# Substitutions in an antibody Fv directed at a Polaribacter Hpt domain-containing protein

The target was an Hpt domain-containing protein from Polaribacter: MITEQPNFTVIDKMSGGSSDVRVLILEVIKEEFPEEQKEYFYQLEQKNYKKLQEIVHKIKHKISTLGLEESYVIANNYEKNLRKESLELATDFKDILTIIENFVKKIS

The starting Fv, numbered sequentially along each chain, was: VH: EVQLVESGGGLVQPGGSLRLSCAASGFKFRTTFIHWVRQAPGKGLEWVAYILPVRLHQYYADSVKGRFTISADTSKNTAYLQMNSLRAEDTAVYYCARMIFQWLPGDGNGIIIDYWGQGTLVTVSS VL: DIQMTQSPSSLSASVGDRVTITCRASQSISYFLAWYQQKPGKAPKLLIYSADNLASGVPSRFSGSRSGTDFTLTISSLQPEDFATYYCQQNQTGPVTFGQGTKVEIK

Predicted complex (target, then binder):
């Protein structure tokens, strides 16, 4: 069970303390993540492992950026499983997507 | 393909007004900062203002505060610079440019102004 | 406001020369520095972003480096198409600021 929650530690480091850069990073996440999540579930249904790897890789960057260290390890291992055409950790990854979805809704 | 097309430049008397347009295509306008940067004849580049269209979050150089207003219409993918109380020192080519956030392969991130329009000339003269 | 001091203001060089242009920030800007090339009558074109990352389509003879608050643009072997004015630009904080420019002329 994943209880980790997003935080701004990484974003504030990336922004160098700039509020405008922080806004830019958050707006990019808010704009990109819903489409990435939608595409992930579509490609999961299609069992397109190559596209799944690409999407998980993009979401992994957002996981890291949101300070989700434990979730990043899970996502990284899930990406490796997808290279072997394995869906091991897919349920855990789905839980991570829900955490991010809720955060994106909260900051919208 | 990315396009930014400025329009609305021209000759205006001191104290007059002009409205510049920056028509954008080929990228997600709502989540991209749009900058106005100007260049007086024979001079360097001077930043003027930016806007983030989705939030209408804007910021201005001190030299234009209170006289210029940046705005955006996301339904038309167009940013605007309303220039009032124009002065001779506002004579310049005005460029619009986009600022994007680019994910890098490692831990680094790119925050870059990567594309510029061709500019529109504003001349403020008696 | 962060001041960007660019040097030299101009230089003359021959094709094949190694050219170095320096930009100094008045305070730390981390890696948030870009380099632009501008030819007469044209819009600026991005060369280098985040201090040392080459923009798409830019020849490998261009490179950037950082040492503290000092940033360097290097052209390893100057070509005829490289005669232009070069600007550095910080974008860590608003307002965005540019260096004064360096004009590179053919000797």
């Amino acid at each position: 069970m994943i209880t980790e929650q997003p935080n701004f530690t990484v974003i504030d480091k990336m922004s160098g303390g700039s509020s405008d850069v922080r806004v830019l990073i958050l707006e990019v996440i808010k704009e990109e993540f819903p489409e990435e999540q939608k595409e992930y579930f579509y490609q999961l249904e299609q069992k397109n492992y190559k596209k799944l790897q690409e999407i998980v890789h993009k979401i992994k960057h957002k996981i890291s950026t949101l300070g989700l260290e434990e979730s990043y390890v899970i996502a990284n291992n899930y990406e490796k499983n997808l290279r072997k055409e394995s869906l091991e950790l897919a349920t855990d990854f789905k839980d991570i997507l829900t955490i991010i979805e809720n955060f994106v809704k909260k900051i919208s | 393909e990315v396009q930014l097309v400025e329009s609305g430049g021209g000759l205006v008397q001191p104290g007059g007004s002009l409205r510049l347009s920056c028509a954008a295509s080929g990228f997600k306008f709502r989540t991209t900062f749009i900058h106005w940067v100007r260049q007086a004849p024979g001079k360097g580049l001077e930043w003027v203002a930016y806007i983030l269209p989705v939030r209408l979050h804007q910021y201005y150089a001190d030299s234009v505060k209170g006289r210029f207003t940046i705005s955006a219409d996301t339904s038309k993918n167009t940013a605007y610079l309303q220039m009032n109380s124009l002065r001779a020192e506002d004579t310049a080519v005005y460029y619009c440019a986009r600022m994007i956030f680019q994910w890098l392969p490692g831990d680094g991130n790119g925050i870059i102004i990567d594309y510029w329009g061709q500019g529109t000339l504003v001349t403020v003269s008696s | 406001d962060i001041q960007m001091t660019q040097s030299p203001s101009s230089l003359s060089a021959s094709v094949g020369d190694r050219v170095t242009i320096t930009c100094r920030a008045s305070q730390s800007i981390s890696y948030f520095l870009a380099w632009y090339q501008q030819k007469p009558g044209k819009a600026p074109k991005l060369l280098i972003y985040s201090a040392d990352n080459l923009a798409s389509g830019v020849p490998s003879r261009f490179s950037g480096s950082r040492s503290g608050t000092d940033f360097t643009l290097t052209i390893s072997s100057l070509q005829p198409e490289d005669f232009a004015t070069y600007y550095c630009q910080q974008n860590q904080t608003g307002p965005v600021t540019f260096g004064q420019g360096t004009k590179v002329e053919i000797k």

All structures and changes in binding were computed, and none was measured.

## Step 1: heavy Arg55His

Computationally, the binder carrying heavy Arg55His bound comparably to its parent, the starting design. In CDR-H2, arginine had formed a salt bridge with target Glu27 but lay near the like-charged target Lys30. Histidine packed against Glu27 and hydrogen-bonded to it, so relief from repulsion may have offset the lost salt bridge. Arginine was retained.

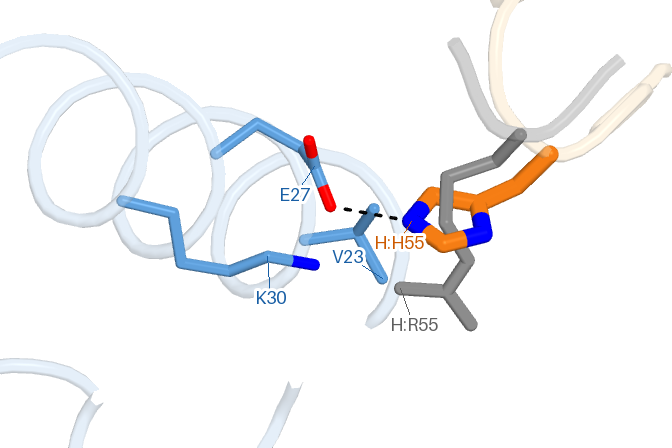
Heavy Arg55His beside target Val23, Glu27 and Lys30, with the old side chain gray, the new one orange and target residues blue. Dashes in these pictures mark polar contacts in a single prediction; the discussion ignores those that don't recur across predictions.

## Step 2: heavy Leu104Gly

Predicted affinity following heavy Leu104Gly was higher, and the variant became the parent. Both residues only grazed target His61, although heavy His57 now packed against target Asp20. Glycine may have let CDR-H3 adopt a more favorable backbone shape, but the local contacts did not explain the gain.

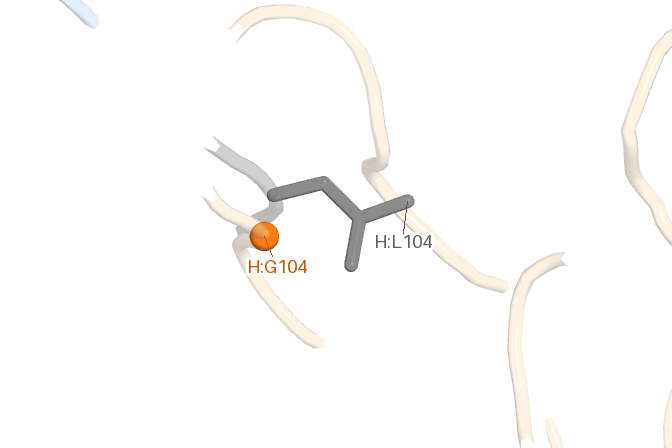
Heavy Leu104Gly, with no target residue close enough to be drawn.

## Step 3: light Phe32Arg

Light Phe32Arg kept modelled affinity at about the parent's level. Like phenylalanine, arginine packed against target Met14 from CDR-L1, and it added hydrogen bonds to the backbone of target Lys13 and Met14. The cost of desolvating a charged group may have cancelled their benefit. Phenylalanine stayed.

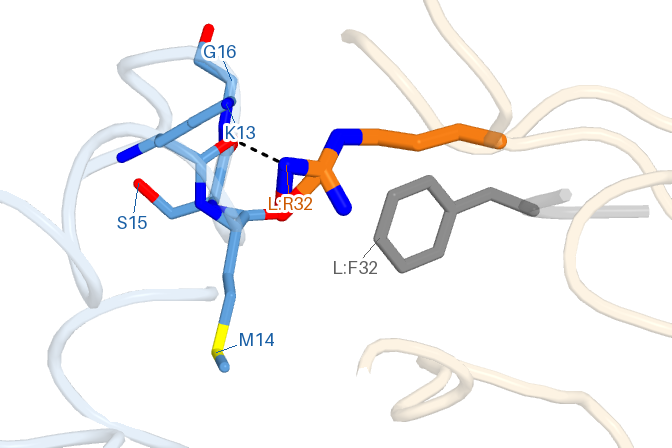
Light Phe32Arg with target Lys13, Met14, Ser15 and Gly16.

## Step 4: light Ser30Asp

The light Ser30Asp variant was predicted to be a stronger binder than its parent, which it replaced. Serine had made no persistent contact from CDR-L1, whereas aspartate just reached target Lys13, suggesting a loose electrostatic attraction. Elsewhere, heavy Phe33 gained packing against target Val21, and heavy Leu52 against target Asp20.

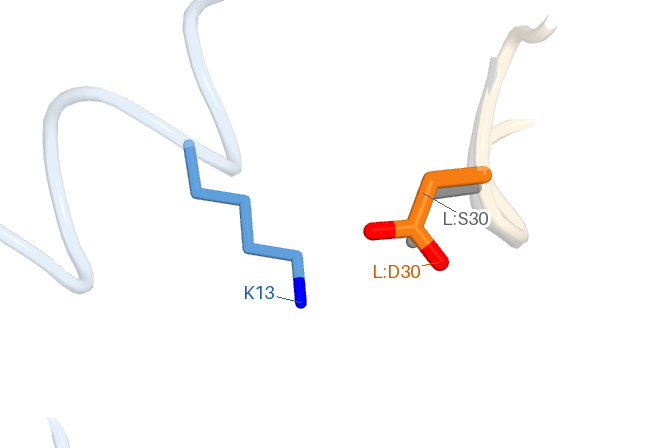
Light Ser30Asp near target Lys13, with the old binder superimposed on the new pose.

## Step 5: heavy Ile111Tyr

Bearing heavy Ile111Tyr, the binder was predicted to bind far less strongly, and the substitution was rejected. Isoleucine had packed against target Val21 from CDR-H3, but the tyrosine variant could not be placed reliably on the target. A large ring with a polar hydroxyl may have fitted poorly against this nonpolar helical surface.

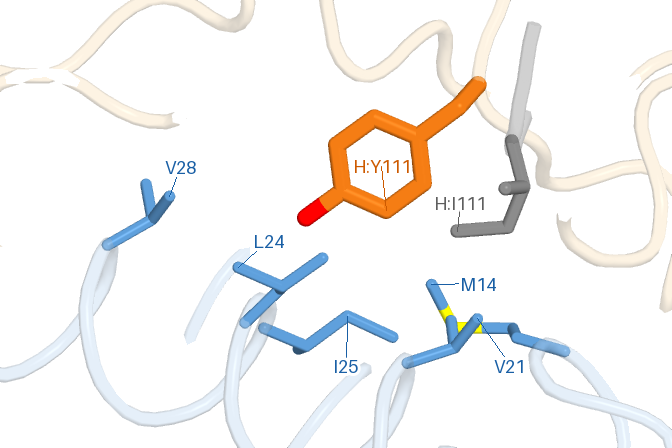
Heavy Ile111Tyr with target Met14, Val21, Leu24, Ile25 and Val28.

## Step 6: heavy Ile111Met

Computationally, heavy Ile111Met compared very unfavorably with the parent and was discarded. Methionine kept the contact with target Val21 and extended to target Leu24. However, heavy Phe101 lost its packing against Leu24, and heavy Thr31 its packing against target Glu27. The longer chain seemed to displace a neighbor rather than fill empty space.

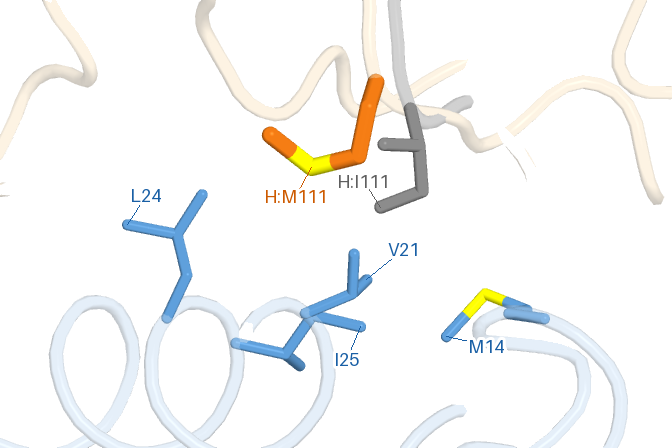
Heavy Ile111Met with target Met14, Val21, Leu24 and Ile25.

## Step 7: heavy Gly106Glu

Predicted affinity following heavy Gly106Glu was much lower, so glycine was kept. Glycine had lain at the edge of target His61, while glutamate found no lasting partner. Heavy Leu52 shifted from target Asp20 to Leu24, and heavy Phe101 lost contact with Leu24. CDR-H3 may have needed glycine's backbone freedom here.

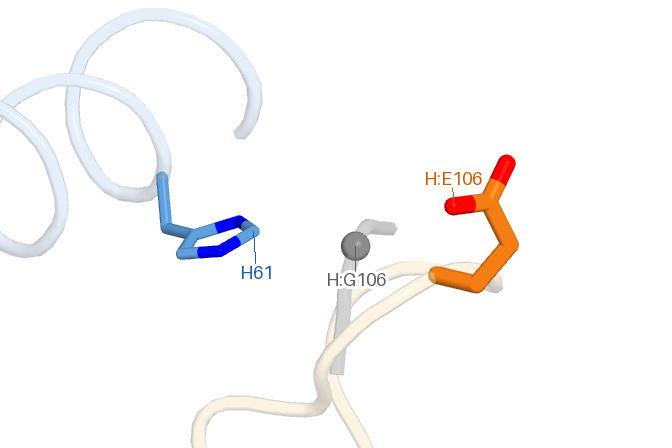
Heavy Gly106Glu near target His61.

## Step 8: heavy Ile111Leu

Relative to the parent, heavy Ile111Leu lowered modelled affinity and was not adopted. Both isomers packed against target Val21, so the contacts did not account for the difference. Together with the tyrosine and methionine results, this suggested a preference for isoleucine's compact, β-branched shape over hydrophobicity alone.

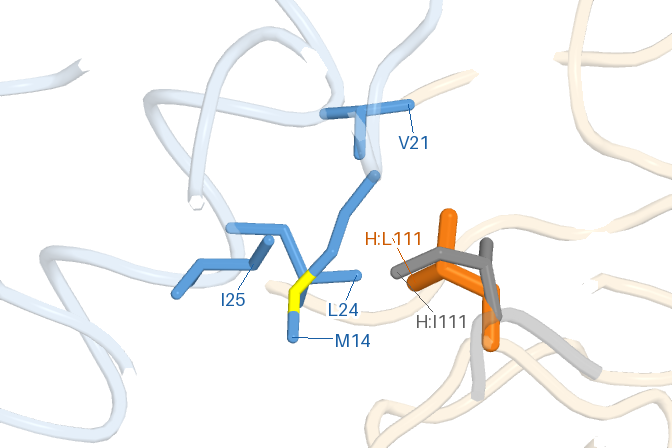
Heavy Ile111Leu with target Met14, Val21, Leu24 and Ile25.

## Step 9: heavy Tyr50Trp, heavy Gly104Asp and light Phe32Tyr

The variant combining heavy Tyr50Trp, heavy Gly104Asp and light Phe32Tyr was predicted to be much the weaker binder, and the parent stood. Previously, heavy Tyr50 had hydrogen-bonded to target Asp20, heavy Gly104 had skimmed target His61, and light Phe32 had packed against target Lys13 and Met14. The variant gave no dependable binding geometry. Losing the tyrosine hydroxyl or constraining CDR-H3 could have contributed, but the effects could not be separated.

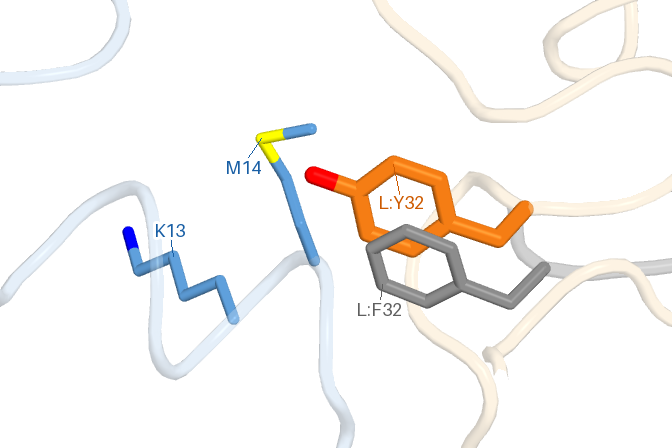
Light Phe32Tyr with target Lys13 and Met14.

## Step 10: heavy Phe101Val

Bearing heavy Phe101Val, the binder was predicted to bind far more strongly and became the parent. From CDR-H3, phenylalanine had packed against target Met14, Leu24, Ile25 and Val28; valine kept all but Met14.

Heavy Arg30 gained a salt bridge with target Glu27, heavy Thr31 a hydrogen bond to target Glu31, and heavy Leu52 packing against Leu24, while heavy Lys28 lost its salt bridge with Glu31. The smaller side chain plausibly let the surrounding loops settle better against the helix.

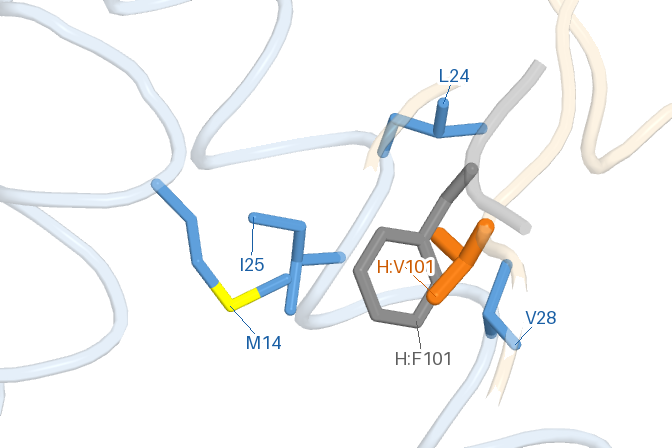
Heavy Phe101Val with target Met14, Leu24, Ile25 and Val28.

## Step 11: light Thr93Ser

Computationally, the binder carrying light Thr93Ser bound comparably to the parent. Either residue in CDR-L3 made only marginal contact with target Gly16, so threonine's methyl group apparently contributed little. The substitution was not carried forward.

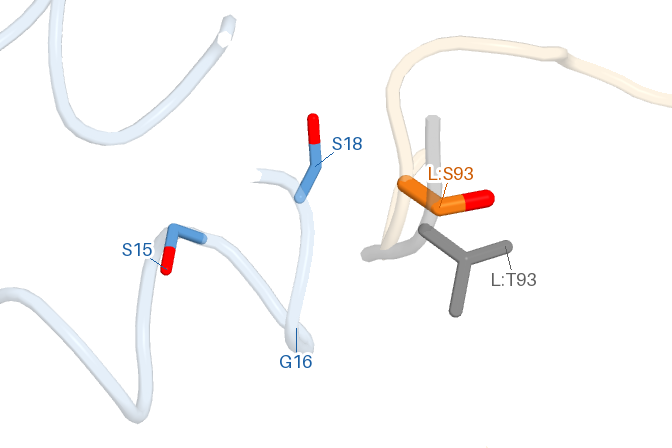
Light Thr93Ser with target Ser15, Gly16 and Ser18.

## Step 12: heavy Met99Ile

Predicted affinity following heavy Met99Ile was much lower, and methionine was retained. Neither residue did more than brush target Leu24. However, heavy Pro105 took over from heavy Trp103 in packing against target His61, and heavy Asp107 lost a hydrogen bond to target Tyr72. Heavy Lys28 gained a salt bridge with target Glu35. Branching at the base of CDR-H3 may have repositioned the loop's tip.

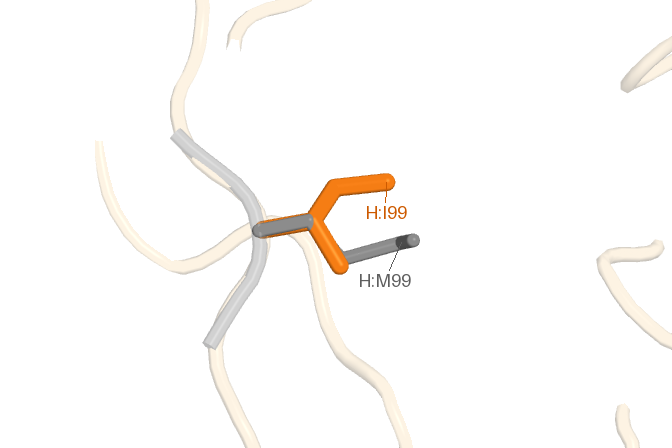
Heavy Met99Ile, with no target residue within drawing distance.

## Step 13: heavy Val101Ile

Against the parent, heavy Val101Ile sharply lowered modelled affinity and was rejected. Isoleucine contacted target Leu24, Ile25 and Val28 as valine had, but heavy Trp103 lost its hydrogen bond to target Glu32, and heavy Lys28 its packing against target Glu31. Since valine had also outperformed phenylalanine, the site appeared too tight for even one additional carbon.

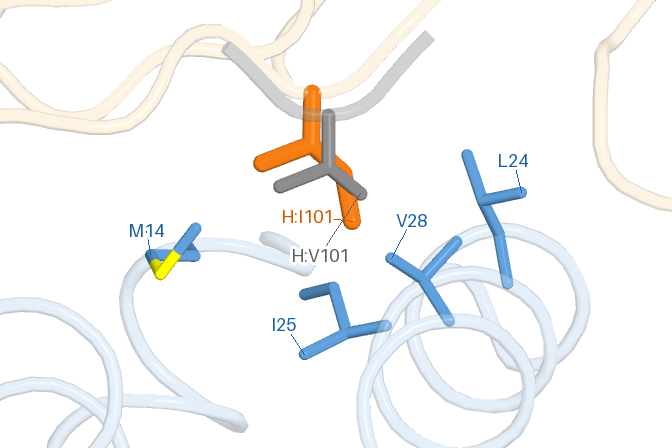
Heavy Val101Ile with target Met14, Leu24, Ile25 and Val28.

## Step 14: heavy Phe33Ile, heavy Gly110Ala and light Gln92Tyr

The variant with heavy Phe33Ile, heavy Gly110Ala and light Gln92Tyr was predicted to be the stronger binder and became the parent. Heavy Ile33 preserved the CDR-H1 packing against target Asp20, Val21 and Leu24, and heavy Ala110, like glycine, scarcely reached target Met14. Light Tyr92 extended the packing from target Gly16 to Gly17, and its backbone hydrogen bond moved to Gly17. A flat ring may have suited this glycine-rich loop, although no substitution could be credited individually.

Elsewhere, heavy Lys28 regained its salt bridge with target Glu31 and light Phe32 gained packing against Gly16. Heavy Thr31 lost its hydrogen bond to Glu31 and its packing against target Glu27.

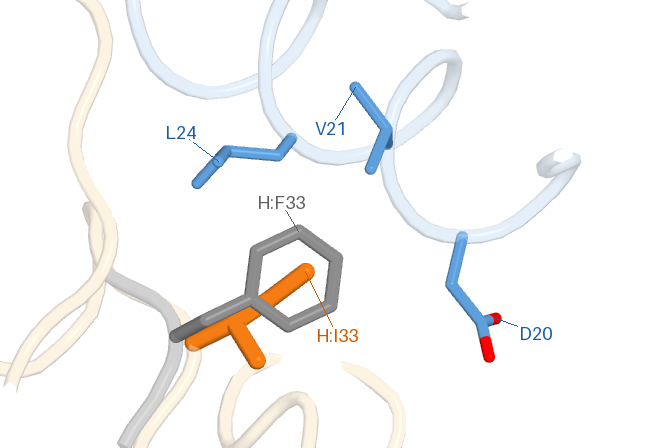
Heavy Phe33Ile with target Asp20, Val21 and Leu24.

## Step 15: heavy Trp103Tyr, Asn109Leu and Ile111Val

Bearing heavy Trp103Tyr, Asn109Leu and Ile111Val, the binder was predicted to bind far less strongly, and the set was discarded. Tryptophan had packed against target Val28, Ile29, His61, Lys62 and Thr65 and hydrogen-bonded to target Glu32; tyrosine retained only His61. Leucine packed against target Met14 and Thr65 but could not reproduce asparagine's hydrogen bonds to His61 and Thr65. Valine preserved the packing against target Val21 and Ile25.

Among other shifts, heavy Arg30 lost its salt bridge with target Glu27. The losses at heavy positions 103 and 109 offered a plausible explanation, though neither was tested alone.

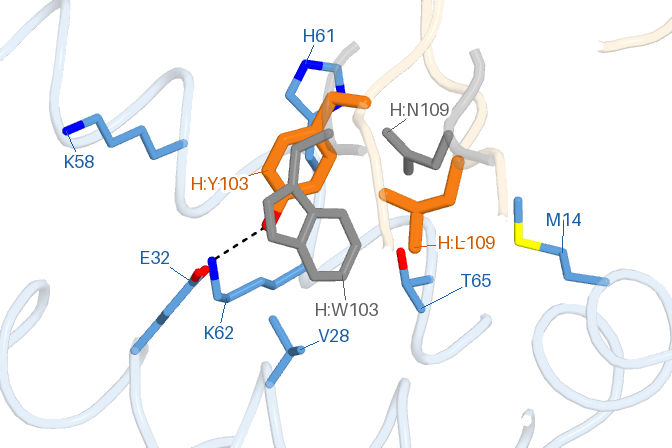
Heavy Trp103Tyr and Asn109Leu with target Met14, Val28, Glu32, Lys58, His61, Lys62 and Thr65.

## Step 16: light Phe32Tyr

Computationally, light Phe32Tyr on its own bound comparably to the parent and was not adopted. The ring stayed on target Met14 but exchanged target Gly16 for Lys13. Gains elsewhere, including hydrogen bonds from heavy Asn109 to target Ser64 and the His61 backbone, may have balanced losses such as the packing of heavy Val101 against target Leu24. This neutrality pointed toward the heavy-chain substitutions as the trouble in step 9, although the parent had since changed.

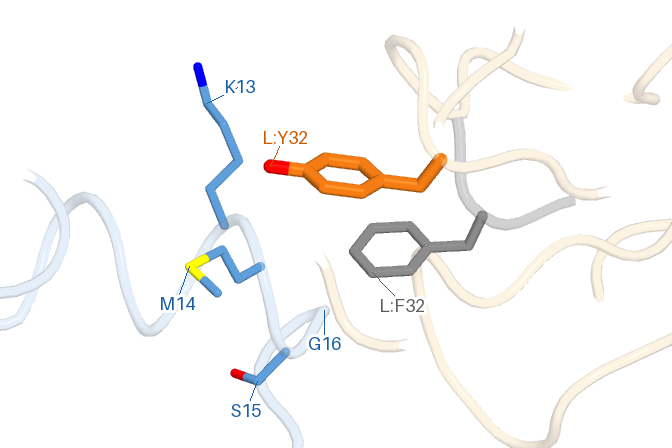
Light Phe32Tyr with target Lys13, Met14, Ser15 and Gly16.

## The resulting design

The best design came from step 14 and carried heavy Phe33Ile, Phe101Val, Leu104Gly and Gly110Ala, with light Ser30Asp and Gln92Tyr. It had a confidently modelled interface and was predicted to bind far more strongly than the starting Fv.

Its sequence was: VH: EVQLVESGGGLVQPGGSLRLSCAASGFKFRTTIIHWVRQAPGKGLEWVAYILPVRLHQYYADSVKGRFTISADTSKNTAYLQMNSLRAEDTAVYYCARMIVQWGPGDGNAIIIDYWGQGTLVTVSS VL: DIQMTQSPSSLSASVGDRVTITCRASQSIDYFLAWYQQKPGKAPKLLIYSADNLASGVPSRFSGSRSGTDFTLTISSLQPEDFATYYCQQNYTGPVTFGQGTKVEIK

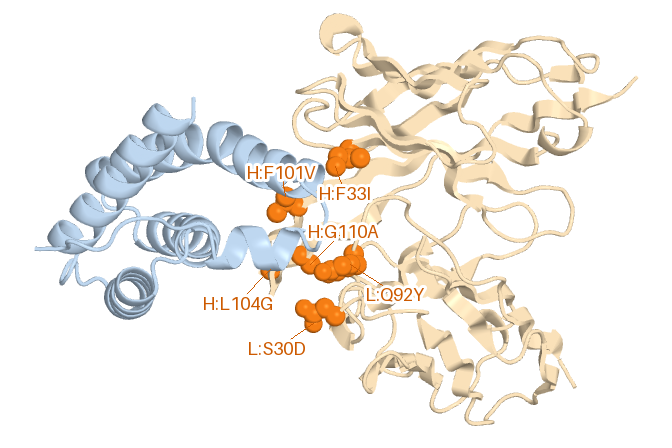
The final complex, with the target pale blue, the binder pale orange and side chains differing from the start shown as orange spheres.

## What the predictions favored

On the helical surface formed by target Val21, Leu24, Ile25 and Val28, the predictions favored compact, branched hydrophobic side chains: valine at heavy 101 and isoleucine at heavy 111, with heavy Ile33 alongside. Heavy Trp103 spanned target Val28 to Thr65 and hydrogen-bonded to Glu32, while heavy Asn109 supplied polar partners for target His61 and Thr65. Both appeared worth preserving.

The target's acidic residues were met by hydrogen-bonding or basic groups: heavy Tyr50 and His57 at Asp20, heavy Arg30 at Glu27, and heavy Lys28 at Glu31. On the light chain, aspartate was favored at position 30 near target Lys13, and Tyr92 lay against the target's glycine-rich loop. Heavy 55, light 32 and light 93 tolerated the alternatives tried.

The predictions argued against enlarging heavy Val101 or replacing heavy Ile111 with tyrosine, methionine or leucine. They also favored keeping heavy Met99, Gly104 and Gly106, which made little contact with the target but probably shaped the loop that carried the central contacts.